A tryptophan on one of the target's strands sits amid the site, flanked by a lysine, hydrophobic side chains and several loops. The target is a glycoside hydrolase from a Lentisphaerota bacterium, possibly a single domain of it, and the binder is a nanobody.

Target: MNKKEKSTKVVKSTRSSTKEGAAVKKKRHVFFIQAETGSTVSVAGSFNDWKPNDKIMKDKNGEGTFQCTVLLAPGSYQYKFCINETWCIDPNNPKFTPNDMGTLNSVLDIE

Starting nanobody: QVQLVESGGGSVQAGGSLRLSCAASGVTGRLEEIGWFRQAPGKQREFVAAIIVFTRTTYYADSVKGRFTITRDNAKNTMYLQMDSLKPEDTAVYYCNAVEYLSPGDYVAYWGQGTQVTVSS

Structure prediction before any mutation:
Amino acid sequence: MNKKEKSTKVVKSTRSSTKEGAAVKKKRHVFFIQAETGSTVSVAGSFNDWKPNDKIMKDKNGEGTFQCTVLLAPGSYQYKFCINETWCIDPNNPKFTPNDMGTLNSVLDIE
Amino acid sequence: QVQLVESGGGSVQAGGSLRLSCAASGVTGRLEEIGWFRQAPGKQREFVAAIIVFTRTTYYADSVKGRFTITRDNAKNTMYLQMDSLKPEDTAVYYCNAVEYLSPGDYVAYWGQGTQVTVSS
């Protein structure tokens, strides 16, 4: 029998420890992916609460190379691209992680 | 409503080969992340291999790289796992998995019931 599995959002504890006053240097990172010209492309991940259509990627040269730049503090991030409503991991990044739902996310480490 | 049915499991001596099949039915949307997980008794389910249909890329767990090959037959809506150079450590129940994408940020995972693979030394 096939099992249907659904992600459940757990209310996150707000007691995370915050070290106020510490300067966090952000690094510029460029996401890119090849897609058909005219596509709607965005990147979502742990850095933007997985919001689709928030970090919109642009095809500046009309050649299907979609890019956007984000500023990220050092850390490990998971992400996916959304291309015309299809989610996919980054084919040019060999780093990935599976989760309990059986999906894969791309992994980005910022030093 | 997607249903996944595994087949091809069985017993084999170490060094042998098996080919698992996973047939999908009831698909109305797009299945995108299609693959295999496995679970040995007393252990957590672990990732084995996946195909990302949109990008036509494959991914493998380090423990199976070079020994296992995942392929897909679109005409039959069937996915395969060719398992070569089997080791006793590959003994587990193997589950077919597929993810159907419904809308941005919204997806459903489907699992088969599993097929037993036993590798004896």

All structures and outcomes here are model predictions, untested by experiment. Numbering runs sequentially along each chain, without an antibody scheme. Each mutant is built from and compared with the reference, the best design so far.

## T55→N

Q: Binder T55, in CDR2, rests against target C88 and P91. What does T55→N do?

A: Predicted affinity falls. N55 finds no steady partner, and binder R30, I52 and Y101 also lose contacts, despite new ones from N97 and Y107. Threonine's compact shape probably suits this nonpolar spot.

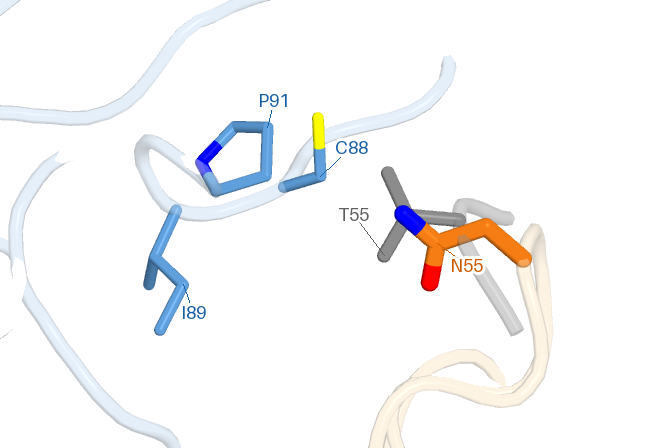
T55→N beside target C88, I89 and P91, with the old side chain gray, the new one orange and target residues blue. Here and below, any dashes link polar atoms that lie close in one sampled model; the description keeps to bonds found in a majority of the models.

## P104→F

Q: In CDR3, binder P104 lies against target E85. How does P104→F fare?

A: Predicted affinity is about the same. F104 only grazes target P52, so the larger ring seems to add little useful contact.

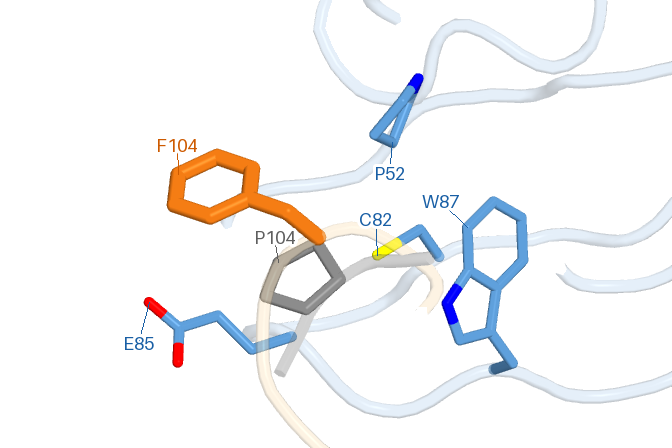
P104→F with target P52, C82, E85 and W87.

## Y59→P

Q: Binder Y59, in CDR2, covers target I89, F96 and L104. What follows from Y59→P?

A: A large predicted loss, with no reliable placement of the mutant on the target. Proline removes the aromatic ring from a hydrophobic patch and may also distort the binder's strand.

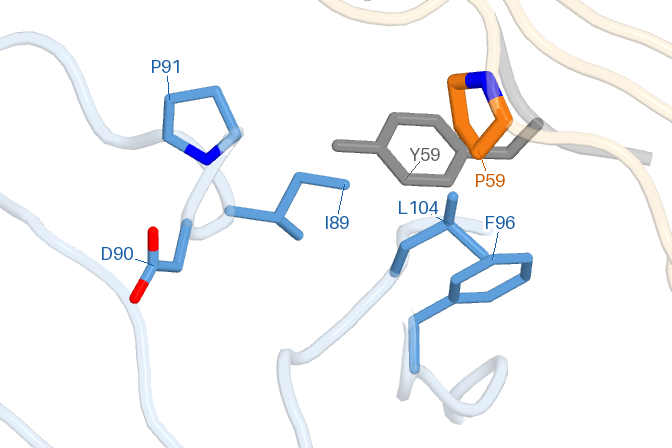
Y59→P with target I89, D90, P91, F96 and L104.

## Y101→S

Q: Binder Y101, in CDR3, leans on target W87. What happens with Y101→S?

A: The mutant comes out behind in the prediction. S101 makes no lasting contact and the binder shifts, suggesting that the ring helps seat CDR3.

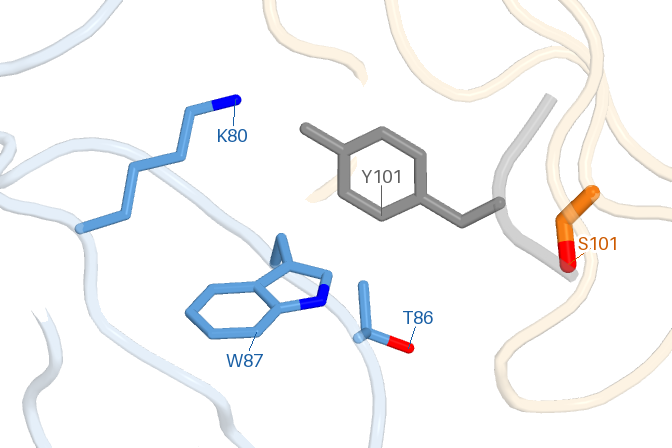
Y101→S with target K80, T86 and W87.

## T57→K

Q: Binder T57, in CDR2, only brushes target P91. What does T57→K bring?

A: Predicted affinity rises. K57 packs against P91, and binder I52 gains contact with target C88. Lysine's long hydrocarbon stem likely reaches the proline ring more easily. The change is carried forward.

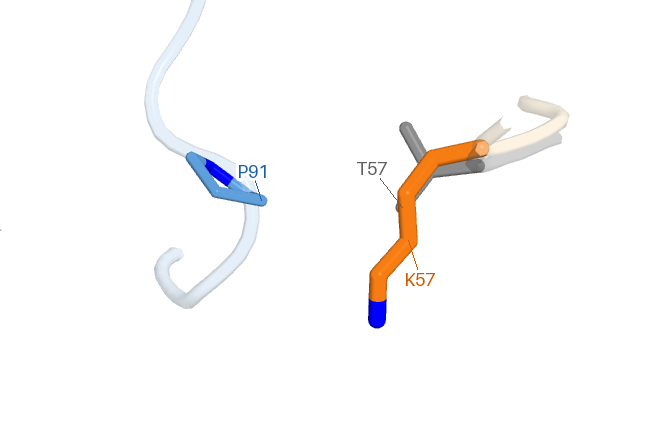
T57→K with target P91.

## S103→T

Q: Binder S103, in CDR3, has no steady target partner. How does S103→T compare?

A: Predicted affinity is higher, and this mutant becomes the reference. The new threonine just reaches target P52 and W87, while neighboring binder P104 now packs against target W50 and W87. The branched side chain may help by settling the loop.

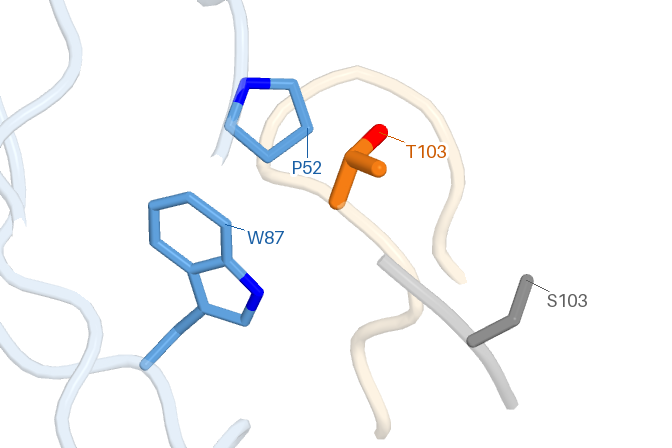
S103→T with target P52 and W87, the old binder overlaid on the new pose.

## R30→W

Q: Binder R30, in CDR1, touches target T86 and hydrogen-bonds to it and to the E85 backbone. What does R30→W do?

A: Predicted affinity falls sharply. W30 hardly meets T86 and the binder moves, losing the hydrogen bond from its E32 to the target's W87 backbone, along with some CDR3 packing. A bulky, rigid ring probably fits this polar edge poorly.

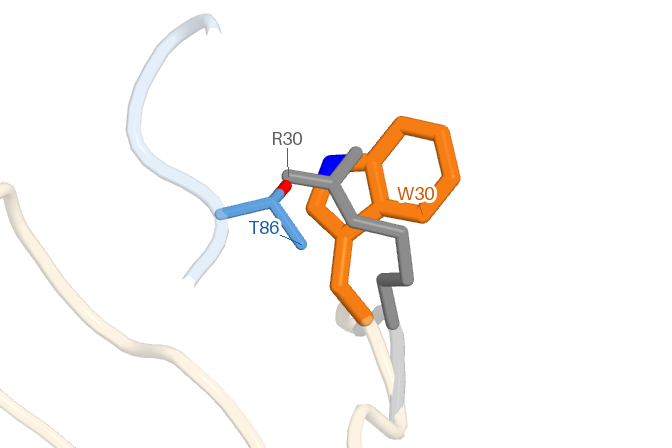
R30→W with target T86, the old binder overlaid on the new pose.

## Y101→Q

Q: Binder Y101 now packs against target K80, W87 and T103 and hydrogen-bonds to K80. What comes of Y101→Q?

A: This is expected to be a much weaker binder. Q101 bonds to the target's E85 backbone instead, and the pose shifts. Like serine, glutamine is polar but lacks the broad, flat face that this position appears to need.

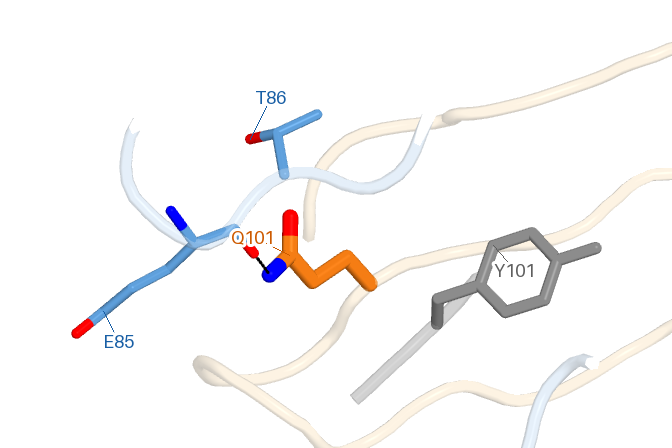
Y101→Q with target E85 and T86, the old binder overlaid on the new pose.

## L102→Y

Q: Binder L102, in CDR3, hydrogen-bonds through its backbone to target W87. How does L102→Y fare?

A: The prediction is essentially unchanged. Y102 keeps the same bond, as one might expect when the main chain makes the contact.

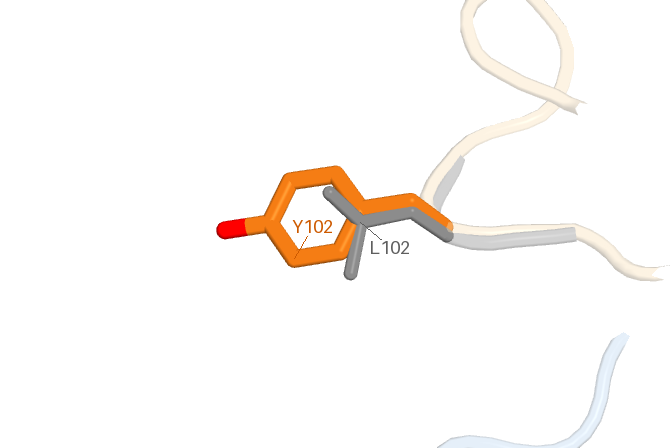
L102→Y, with no target residue near enough to draw.

## Y59→S

Q: In the current reference, binder Y59 lies on target I89 and F96. What happens with Y59→S?

A: Predicted affinity is far lower, and again no dependable pose emerges. Serine is gentler on a strand than proline, so the missing ring is the likelier common cause.

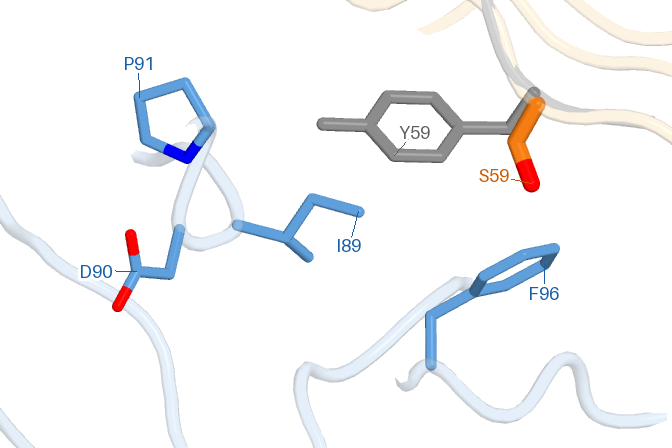
Y59→S with target I89, D90, P91 and F96, the mutant overlaid on the earlier pose.

## E32→N

Q: Binder E32, in CDR1, touches target T86 and hydrogen-bonds to the W87 backbone. What does E32→N do?

A: The mutant comes out about level in the prediction. N32 preserves both interactions, although binder I52 and T55 lose some packing. The negative charge appears dispensable.

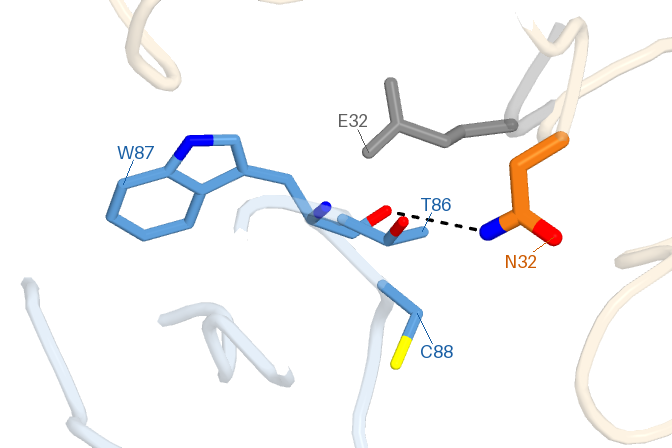
E32→N with target T86, W87 and C88, the old binder overlaid on the new pose.

## N97→Q

Q: Binder N97, at the base of CDR3, hydrogen-bonds to the backbone of target G102. What follows from N97→Q?

A: The predicted loss is large. Q97 keeps the bond, but the binder shifts, and its E32, F54 and T55 lose contacts along target T86 to C88. The extra methylene may push the partners out of register.

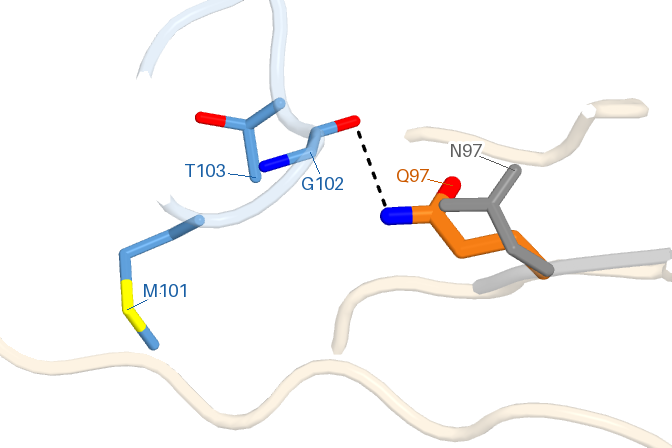
N97→Q with target M101, G102 and T103.

## Y59→W

Q: Binder Y59 still rests on target I89 and F96. How does Y59→W compare?

A: It comes out far behind in the prediction. W59 spreads further, adding target D90, P91, N93 and P94. However, binder T55 leaves target C88, and the hydrogen bonds from binder K57 to the P91 backbone and from Y101 to K80 disappear. The larger ring probably crowds a space sized for tyrosine.

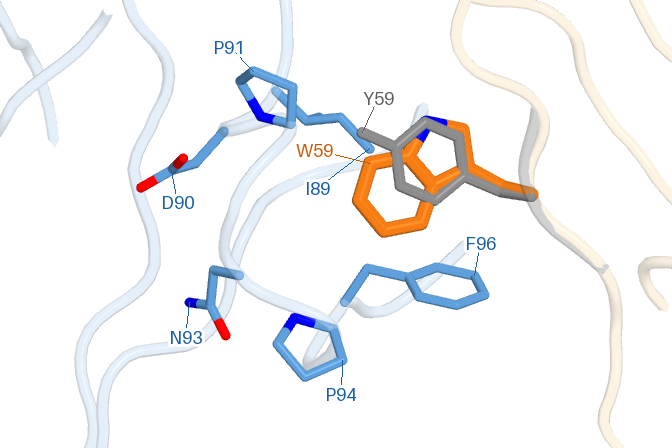
Y59→W with target I89, D90, P91, N93, P94 and F96, the old binder overlaid on the new pose.

## Y107→W

Q: Binder Y107, in CDR3, packs against target M101 and T103. What does Y107→W bring?

A: Predicted affinity is lower. W107 keeps both partners and adds a hydrogen bond to target S7, but the pose shifts and binder Y101 and P104 lose packing. That disturbance seems to outweigh the new contact.

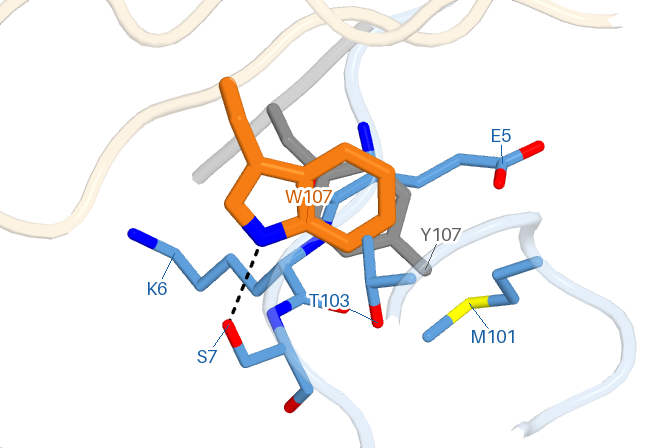
Y107→W with target E5, K6, S7, M101 and T103.

## R30→D

Q: Binder R30 hydrogen-bonds to target T86 and the E85 backbone. What happens when R30→D reverses its charge?

A: Predicted affinity holds roughly steady. D30 has no regular partner, while contacts appear near the target's N-terminus, including a salt bridge from binder R45 to target E5. These may compensate, or arginine's bonds may matter little. Either way, bulk looks the likelier problem with tryptophan here.

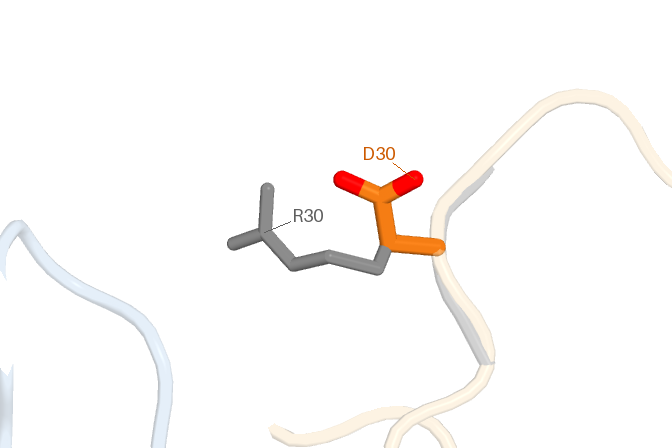
R30→D, the old binder overlaid on the new pose, with no target residue near enough to draw.

## T55→I

Q: Binder T55 remains against target C88 and P91. How does T55→I fare?

A: This is expected to be a weaker binder. I55 touches the same residues, yet the binder moves and its E32 and N97 lose their hydrogen bonds to the target backbone. Asparagine and isoleucine are both larger than threonine, so size may matter more than hydrophobicity.

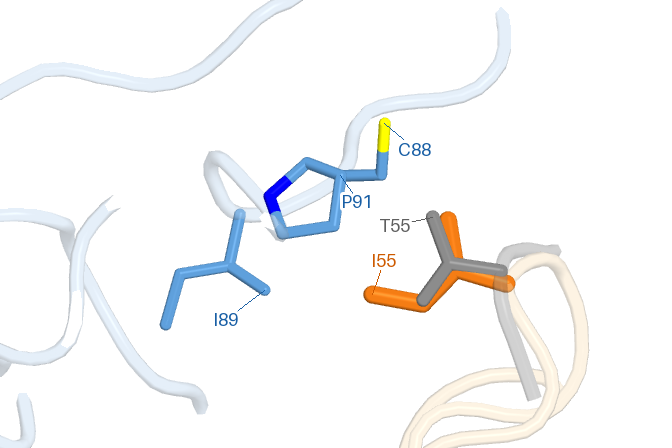
T55→I with target C88, I89 and P91.

## G105→L

Q: Binder G105, in CDR3, makes no steady contact with the target. What does G105→L do?

A: The result is a predicted gain, and the change is kept. L105 packs against target W50, probably covering aromatic surface that glycine cannot reach.

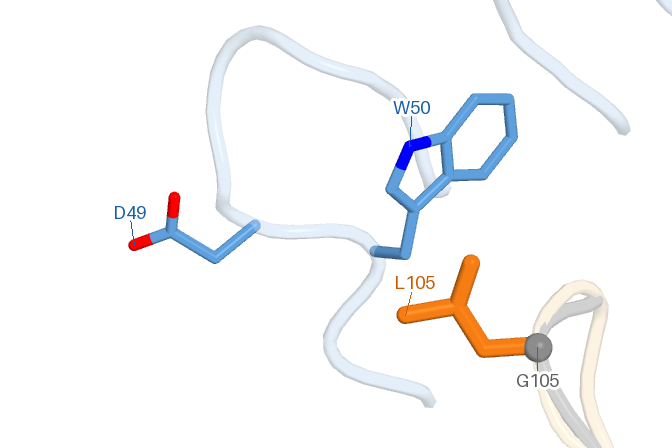
G105→L with target D49 and W50.

## What this target wants

The best design overall carries T57→K/S103→T/G105→L. It is expected to be a much stronger binder than the start, and its interface is modelled with confidence.

Final nanobody: QVQLVESGGGSVQAGGSLRLSCAASGVTGRLEEIGWFRQAPGKQREFVAAIIVFTRKTYYADSVKGRFTITRDNAKNTMYLQMDSLKPEDTAVYYCNAVEYLTPLDYVAYWGQGTQVTVSS

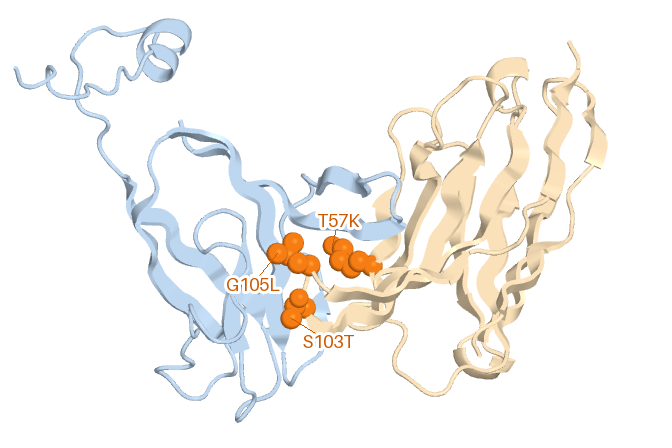
The final complex, with the target pale blue, the binder pale orange and side chains that differ from the start as orange spheres.

The predictions favor tyrosine at binder 59, over target I89 and F96, and at binder 101, against target K80, W87 and T103. They also favor a compact threonine at binder 55, a short asparagine at 97 and tyrosine over tryptophan at 107. Binder E33's salt bridge to target K80 and the packing of binder F47 and F54 persist in the final model, though no mutant probes them.

The predicted gains come where small residues make little or no contact. Lysine at binder 57 reaches target P91, threonine at 103 meets target P52, and leucine at 105 covers target W50. Binder positions 32, 102 and 104 tolerate the changes tried, and 30 accepts aspartate.

The predictions argue against removing the ring at binder 59 or 101, placing tryptophan at 30, 59 or 107, and enlarging 55 or 97. A side chain that keeps or adds contacts can still bring a predicted loss when the rest of the interface is disturbed.